# Editing a minibinder against a cupin type-2 domain-containing protein

The target is a cupin type-2 domain-containing protein from Actinomycetes.

Target sequence: MSTLHVRAGEGRHHRMIDGDHIAKAVVRDAGGSFEVFEVVAPAGPMAPPHVSPWSGVLFLLKGRITAVVDGASHDVEPGGLLVVPAGTAMTFAVVGGSARLLAITSGDGAGRFFADFAGSVPVDRPIEDVAEAIRSVTARHGIALAGAGG

Starting binder sequence: HPLTLEEQAEEVRKQMKEMRKEQEEEIKKMKKDIEENPDLADELKKALKNYKSQAAVNLLWLQIKLDELEEMIRKQ

All structures and outcomes here are computed predictions, and none has been checked by experiment.

Step 1 makes I64F in the binder's second helix, where Ile64 rests against target Arg135. The edit comes out far behind the starting design, which serves as the reference until a better design replaces it. The model cannot place the variant on the target with confidence. A rigid ring may be too bulky beside this target helix, and Ile64 stays.

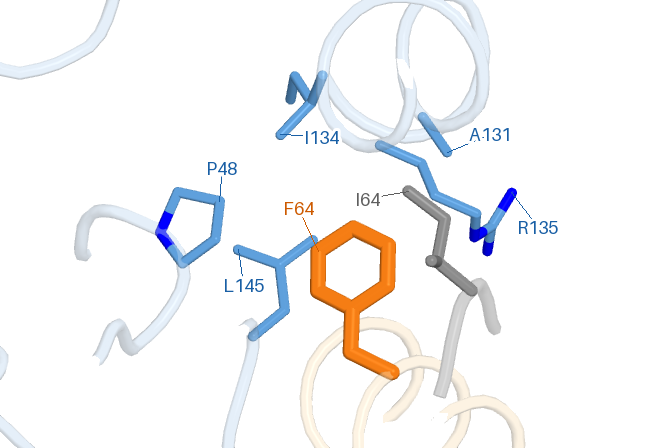
I64F near target Ala131, Ile134 and Arg135, with the old side chain in gray, the new one in orange and target residues in blue. Throughout, dashed lines are the polar contacts of just the one model drawn; the text goes by what most predictions agree on, which may be fewer bonds.

Step 2, L62R, replaces a second-helix leucine that lies against target Pro48. It is predicted to be very harmful and is dropped. No reliable binding arrangement emerges, plausibly because the nonpolar proline ring offers nothing to compensate a partly buried charge.

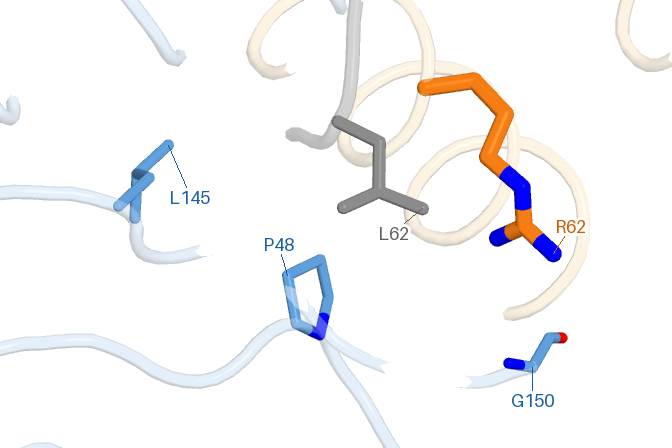
L62R with target Pro48, Leu145 and Gly150.

Step 3 is Q54N. Gln54, in the binder's second helix, touches target Ile17, Asp18 and Pro45 and hydrogen-bonds to the backbone of target Ala43. The variant falls far behind the reference in the prediction, and its placement is uncertain. Asparagine keeps the amide but is one carbon shorter, so it may be unable to reach that backbone.

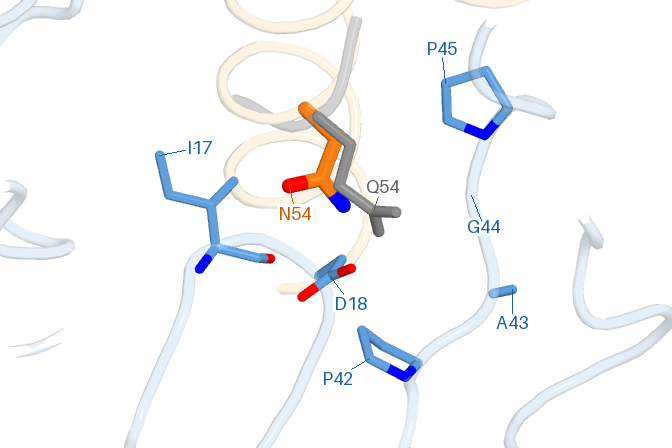
Q54N laid onto the earlier design's pose, with target Ile17, Asp18, Ala43 and Pro45.

Step 4 makes Q8F in the binder's first helix, where Gln8 only grazes target Ala148. The edit is predicted to be very harmful, so Gln8 stays. The model finds no convincing complex, a result that so marginal a contact does not explain.

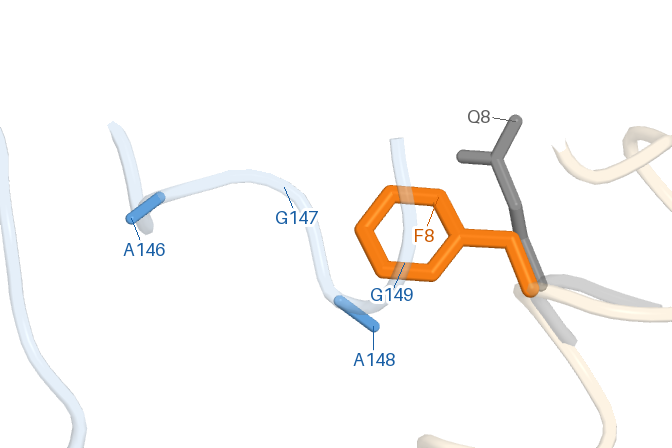
Q8F laid onto the earlier design's pose, beside target Ala146 to Gly149.

Step 5, E11S, changes a first-helix glutamate that sits against target Ala148. It comes out far ahead in the prediction and becomes the reference. Ser11 hardly reaches Ala148. Elsewhere, binder Leu60 gains contact with target Val130, and binder Asp67 loses its salt bridge to target Arg135. Removing a long, charged side chain near the target's chain end may let the binder settle better, though the contacts account only loosely for so large a gain.

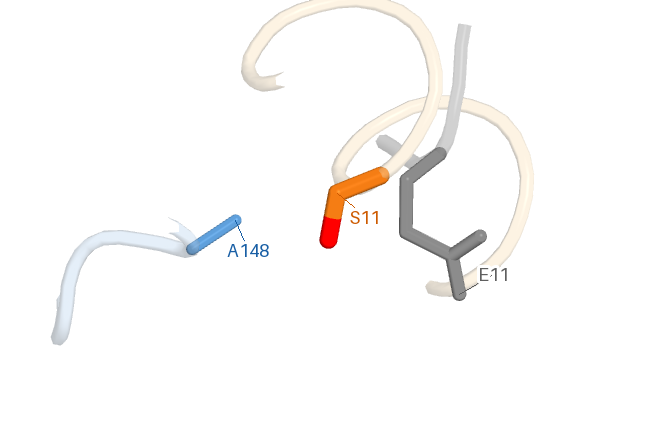
E11S beside target Ala148.

Step 6 is E68D, at a second-helix glutamate in marginal contact with target Arg135. It is predicted to be harmless but no improvement, and the reference keeps Glu68. Asp68 forms a salt bridge with Arg135, and binder Ser53 comes against target Ile17. The ion pair may add little because water competes for charges at the edge of an interface.

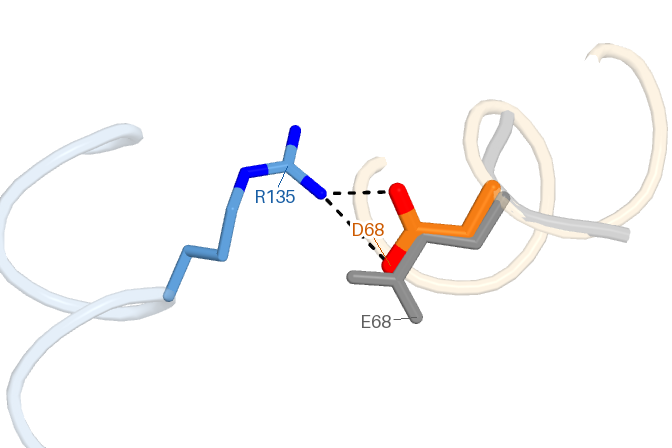
E68D beside target Arg135.

Step 7 makes N58M. Binder Asn58, in the second helix, hydrogen-bonds to the backbone of target Met46 and lies against target Ala47 and Pro48. The prediction puts this edit far behind the reference, with no dependable docking. Methionine cannot stand in for the amide's hydrogen bond, which probably helps fix the helix against this loop.

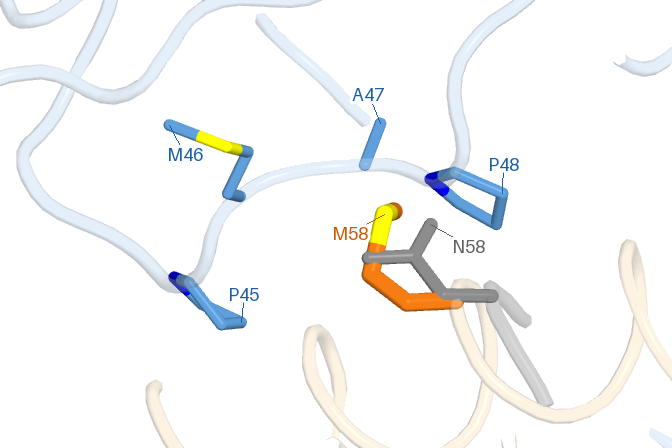
N58M with target Pro45, Met46, Ala47 and Pro48.

Step 8, Q15D, alters a first-helix glutamine that brushes target Pro48 and Pro49. It is predicted to be harmful and is not kept. Asp15 makes no consistent contact with the target, while binder Leu60 loses target Val130 and binder Ile64 loses target Ile134. A short, charged residue near the prolines may shift the binder enough to loosen packing farther away.

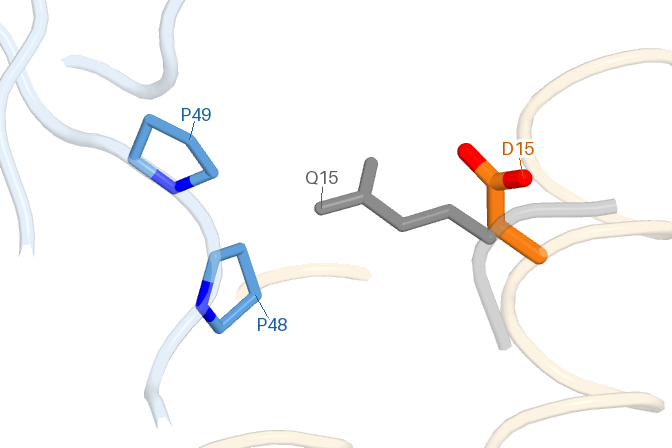
Q15D with target Pro48 and Pro49.

Step 9 is L60F. In the reference, Leu60 of the binder's second helix nestles against Ile127, Val130, Ala131 and Ile134 on a helical stretch of the target. The variant comes out far behind in the prediction. Phe60 keeps these partners except Val130, and binder Ile64 parts from Ile134. The ring probably fits this surface less closely than leucine does.

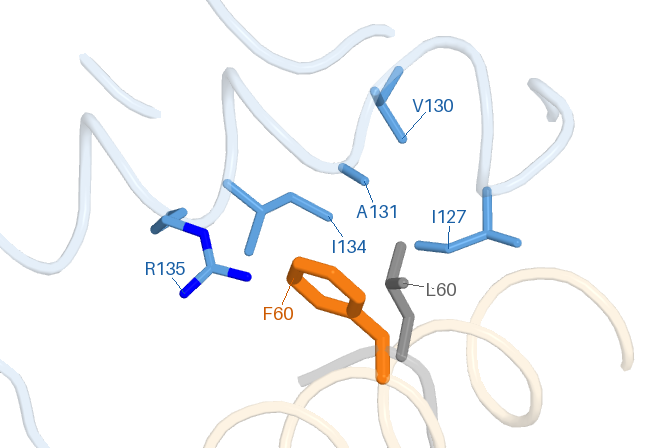
L60F with target Ile127, Val130, Ala131 and Ile134.

Step 10 makes L62H, where binder Leu62 now touches both Pro48 and Leu145 of the target. This edit is predicted to be very harmful, and leucine stays. As with arginine, the binder has no trustworthy position on the target. Both results suggest that the site needs a nonpolar side chain, although shape could matter too.

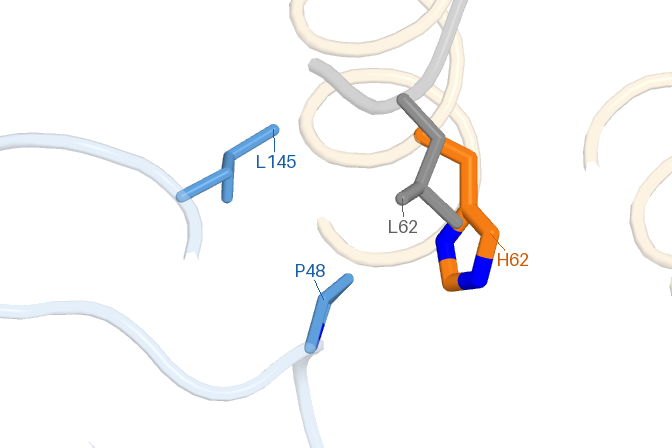
L62H with target Pro48 and Leu145.

Step 11, L60M, returns to the binder leucine that meets target Ile127, Val130, Ala131 and Ile134. It lands behind the reference in the prediction. Met60 loses Val130, binder Trp61 loses target Ile143, and binder Ile64 loses target Ile134. In this setting, a flexible, unbranched chain seems to support the surrounding packing less well.

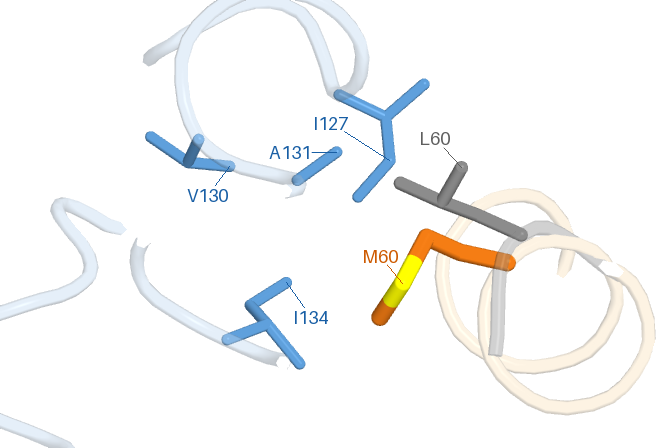
L60M with target Ile127, Val130, Ala131 and Ile134.

Step 12 is V57F, at a second-helix valine in contact with target Ile17 and Ile127. The edit is predicted to be helpful and joins E11S in the reference. Phe57 retains those partners and also reaches target Phe117 and Ile134, while binder Leu60 gives up Val130. The ring likely fills a hydrophobic hollow that valine leaves partly empty.

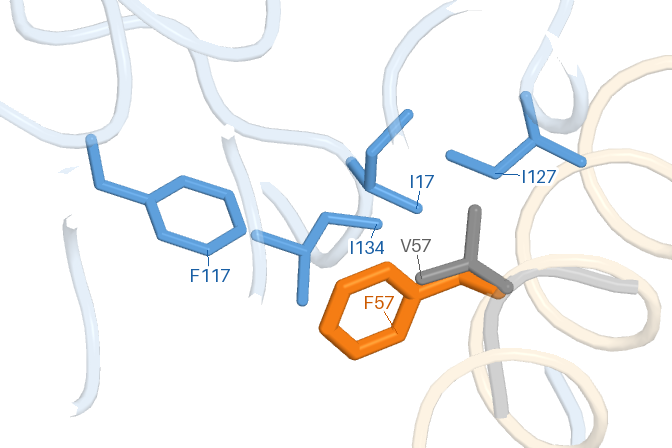
V57F with target Ile17, Phe117, Ile127 and Ile134.

Step 13 makes L60M again, now with Phe57 present and binder Leu60 touching target Ile127, Ala131 and Ile134. This time it is predicted to be harmless, and with no gain the reference keeps leucine. Met60 has the same partners. The edit may cost less than before because the Val130 contact is already gone, or because Phe57 steadies the patch. The effect of a substitution can thus depend on its neighbours.

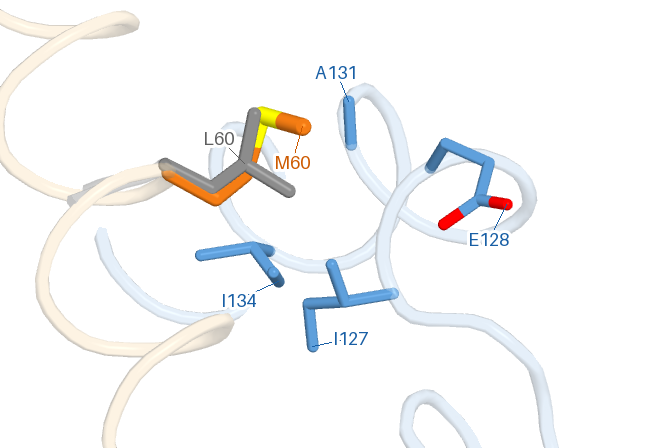
L60M with target Ile127, Glu128, Ala131 and Ile134.

Step 14, F57L, replaces the binder ring lying among target Ile17, Phe117, Ile127 and Ile134. The variant comes out behind in the prediction, so Phe57 stays. Leu57 holds only Ile17 and Ile134. Binder Trp61 trades target His50 and Ile143 for Phe117 and Ile134, binder Ile64 loses target Ala131, and binder Asp67 regains its salt bridge to target Arg135. Leucine appears too small for the hollow, drawing the tryptophan away from its own site.

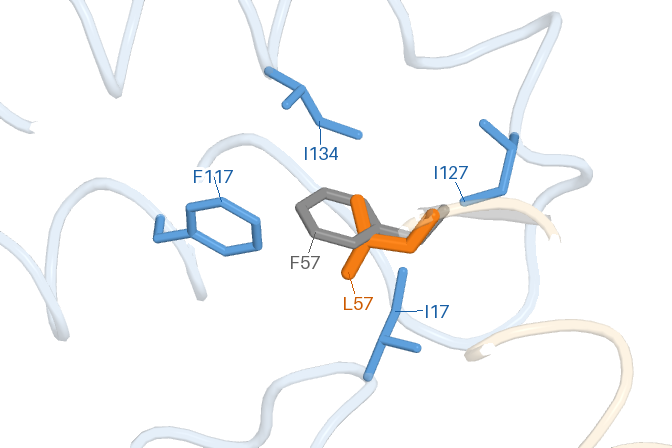
F57L with target Ile17, Phe117, Ile127 and Ile134.

Step 15 is W61M. Trp61, in the binder's second helix, spans target His50, Thr138, Ile143 and Leu145. The edit is predicted to be harmful and is set aside. Met61 touches only Leu145, and binder Ile64 loses target Ala131 and Ile134, although binder Asp67 again pairs with target Arg135. Methionine presumably cannot cover the surface that the broad indole ring does.

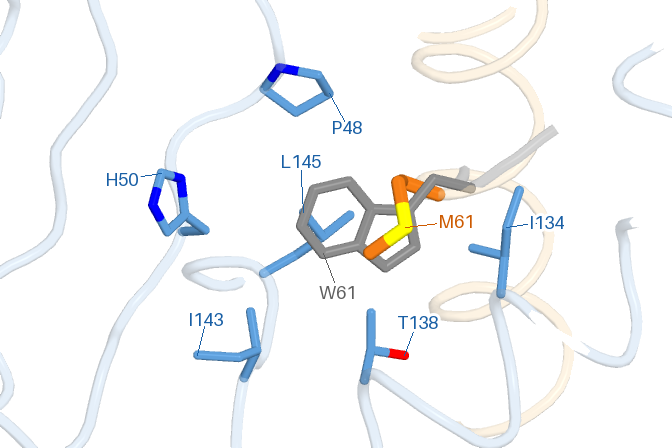
W61M with target His50, Thr138, Ile143 and Leu145.

Step 16 makes Q54F, at the binder glutamine that touches target Ile17 and Pro45 and hydrogen-bonds to the target's Ala43 backbone. In the prediction it trails far behind the reference, and the model settles on no clear complex. Phenylalanine adds bulk and has no amide. Taken with Q54N, this suggests that the position needs both glutamine's reach and its polar tip.

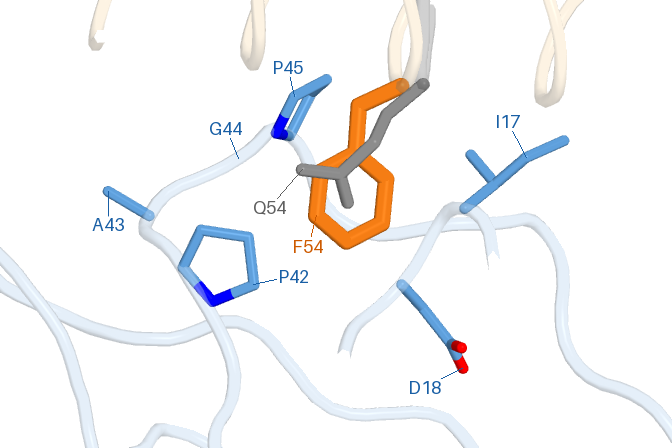
Q54F with target Ile17, Asp18, Ala43 and Pro45.

Step 17, E68Q, removes the charge from binder Glu68, which just skims target Arg135. It comes out about level with the reference and is not carried forward. Gln68 touches Arg135 just as lightly, and binder Leu62 picks up target Leu145. With glutamate, aspartate and glutamine faring alike, charge here seems to matter little.

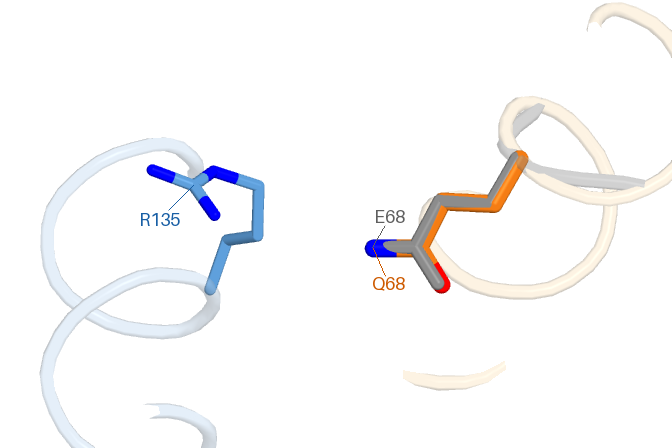
E68Q beside target Arg135.

Step 18 is Y51Q, at a second-helix tyrosine that lies over target Gly44 and Pro45. The edit is predicted to be very harmful, and Tyr51 stays. Gln51 has no lasting contact with the target, and binder Gln54 loses its hydrogen bond to target Ala43. A flat aromatic ring suits a glycine-proline surface, and it may also hold the helix where Gln54 can reach the backbone.

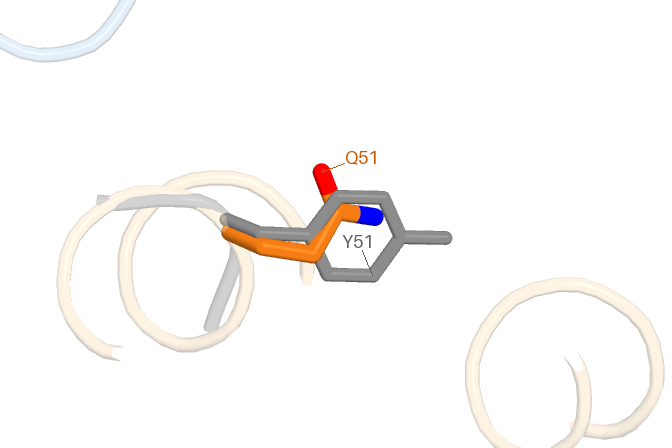
Y51Q with the old binder laid onto the new pose and no target residue close enough to be drawn.

Step 19 makes W61R, replacing the binder tryptophan that covers target His50, Thr138, Ile143 and Leu145. It comes out far behind the reference in the prediction, and the variant cannot be docked with any certainty. Arginine fares worse than methionine here, probably because it both removes the ring and brings a charge to a largely nonpolar patch.

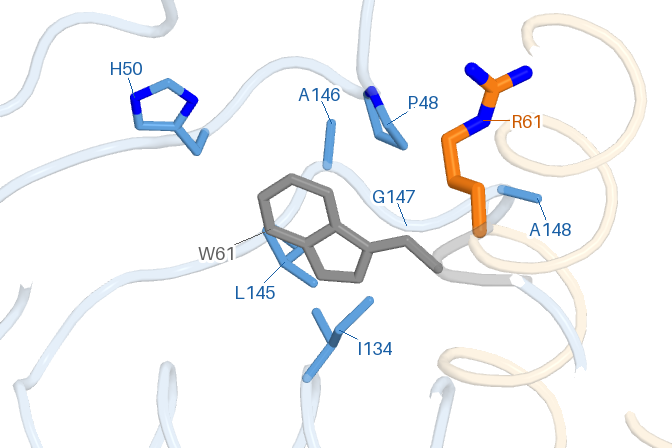
W61R with target Pro48, His50, Ile134 and Leu145.

The best design overall is E11S+V57F, which comes out far ahead of the starting design and has a confidently predicted interface.

Final binder sequence: HPLTLEEQAESVRKQMKEMRKEQEEEIKKMKKDIEENPDLADELKKALKNYKSQAAFNLLWLQIKLDELEEMIRKQ

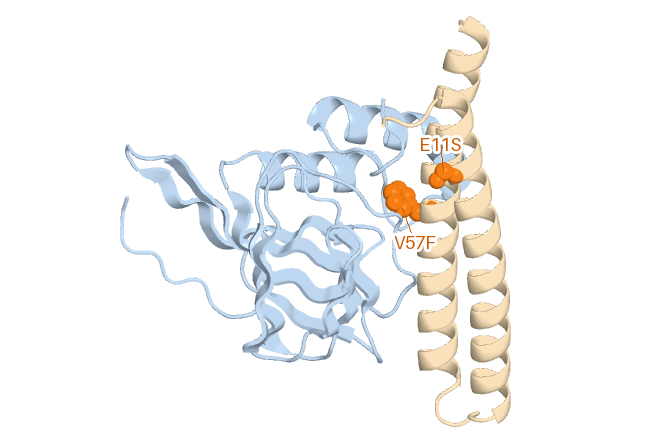
The whole final complex, with the target in pale blue, the binder in pale orange and the side chains of E11S+V57F as orange spheres.

The predictions favor a binder whose second helix serves two neighbouring parts of the target. Along the target loop from Ala43 to Pro48, they favor the binder's aromatic Tyr51, the amides of Gln54 and Asn58 for hydrogen bonds to the backbone, and nonpolar Leu62 against the proline. On the adjoining hydrophobic surface, they favor large rings at binder positions 57 and 61, with phenylalanine reaching target Phe117 and tryptophan spanning target His50, Thr138, Ile143 and Leu145. Binder positions 60 and 64 do best with medium aliphatic side chains, leucine and isoleucine, and methionine is tolerated at 60 once Phe57 is present. In the first helix, a small serine is preferred to glutamate at position 11.

The predictions argue against phenylalanine at binder positions 8, 60 and 64, charged or polar replacements at 61 and 62, and smaller side chains at 51, 57 and 61. They also disfavor shortening the amide side chain at 54, removing the amide at 54 or 58, and placing aspartate at 15. Salt bridges to target Arg135 bring no evident predicted gain, so well-fitted nonpolar packing and the hydrogen bonds to the loop backbone appear to matter more.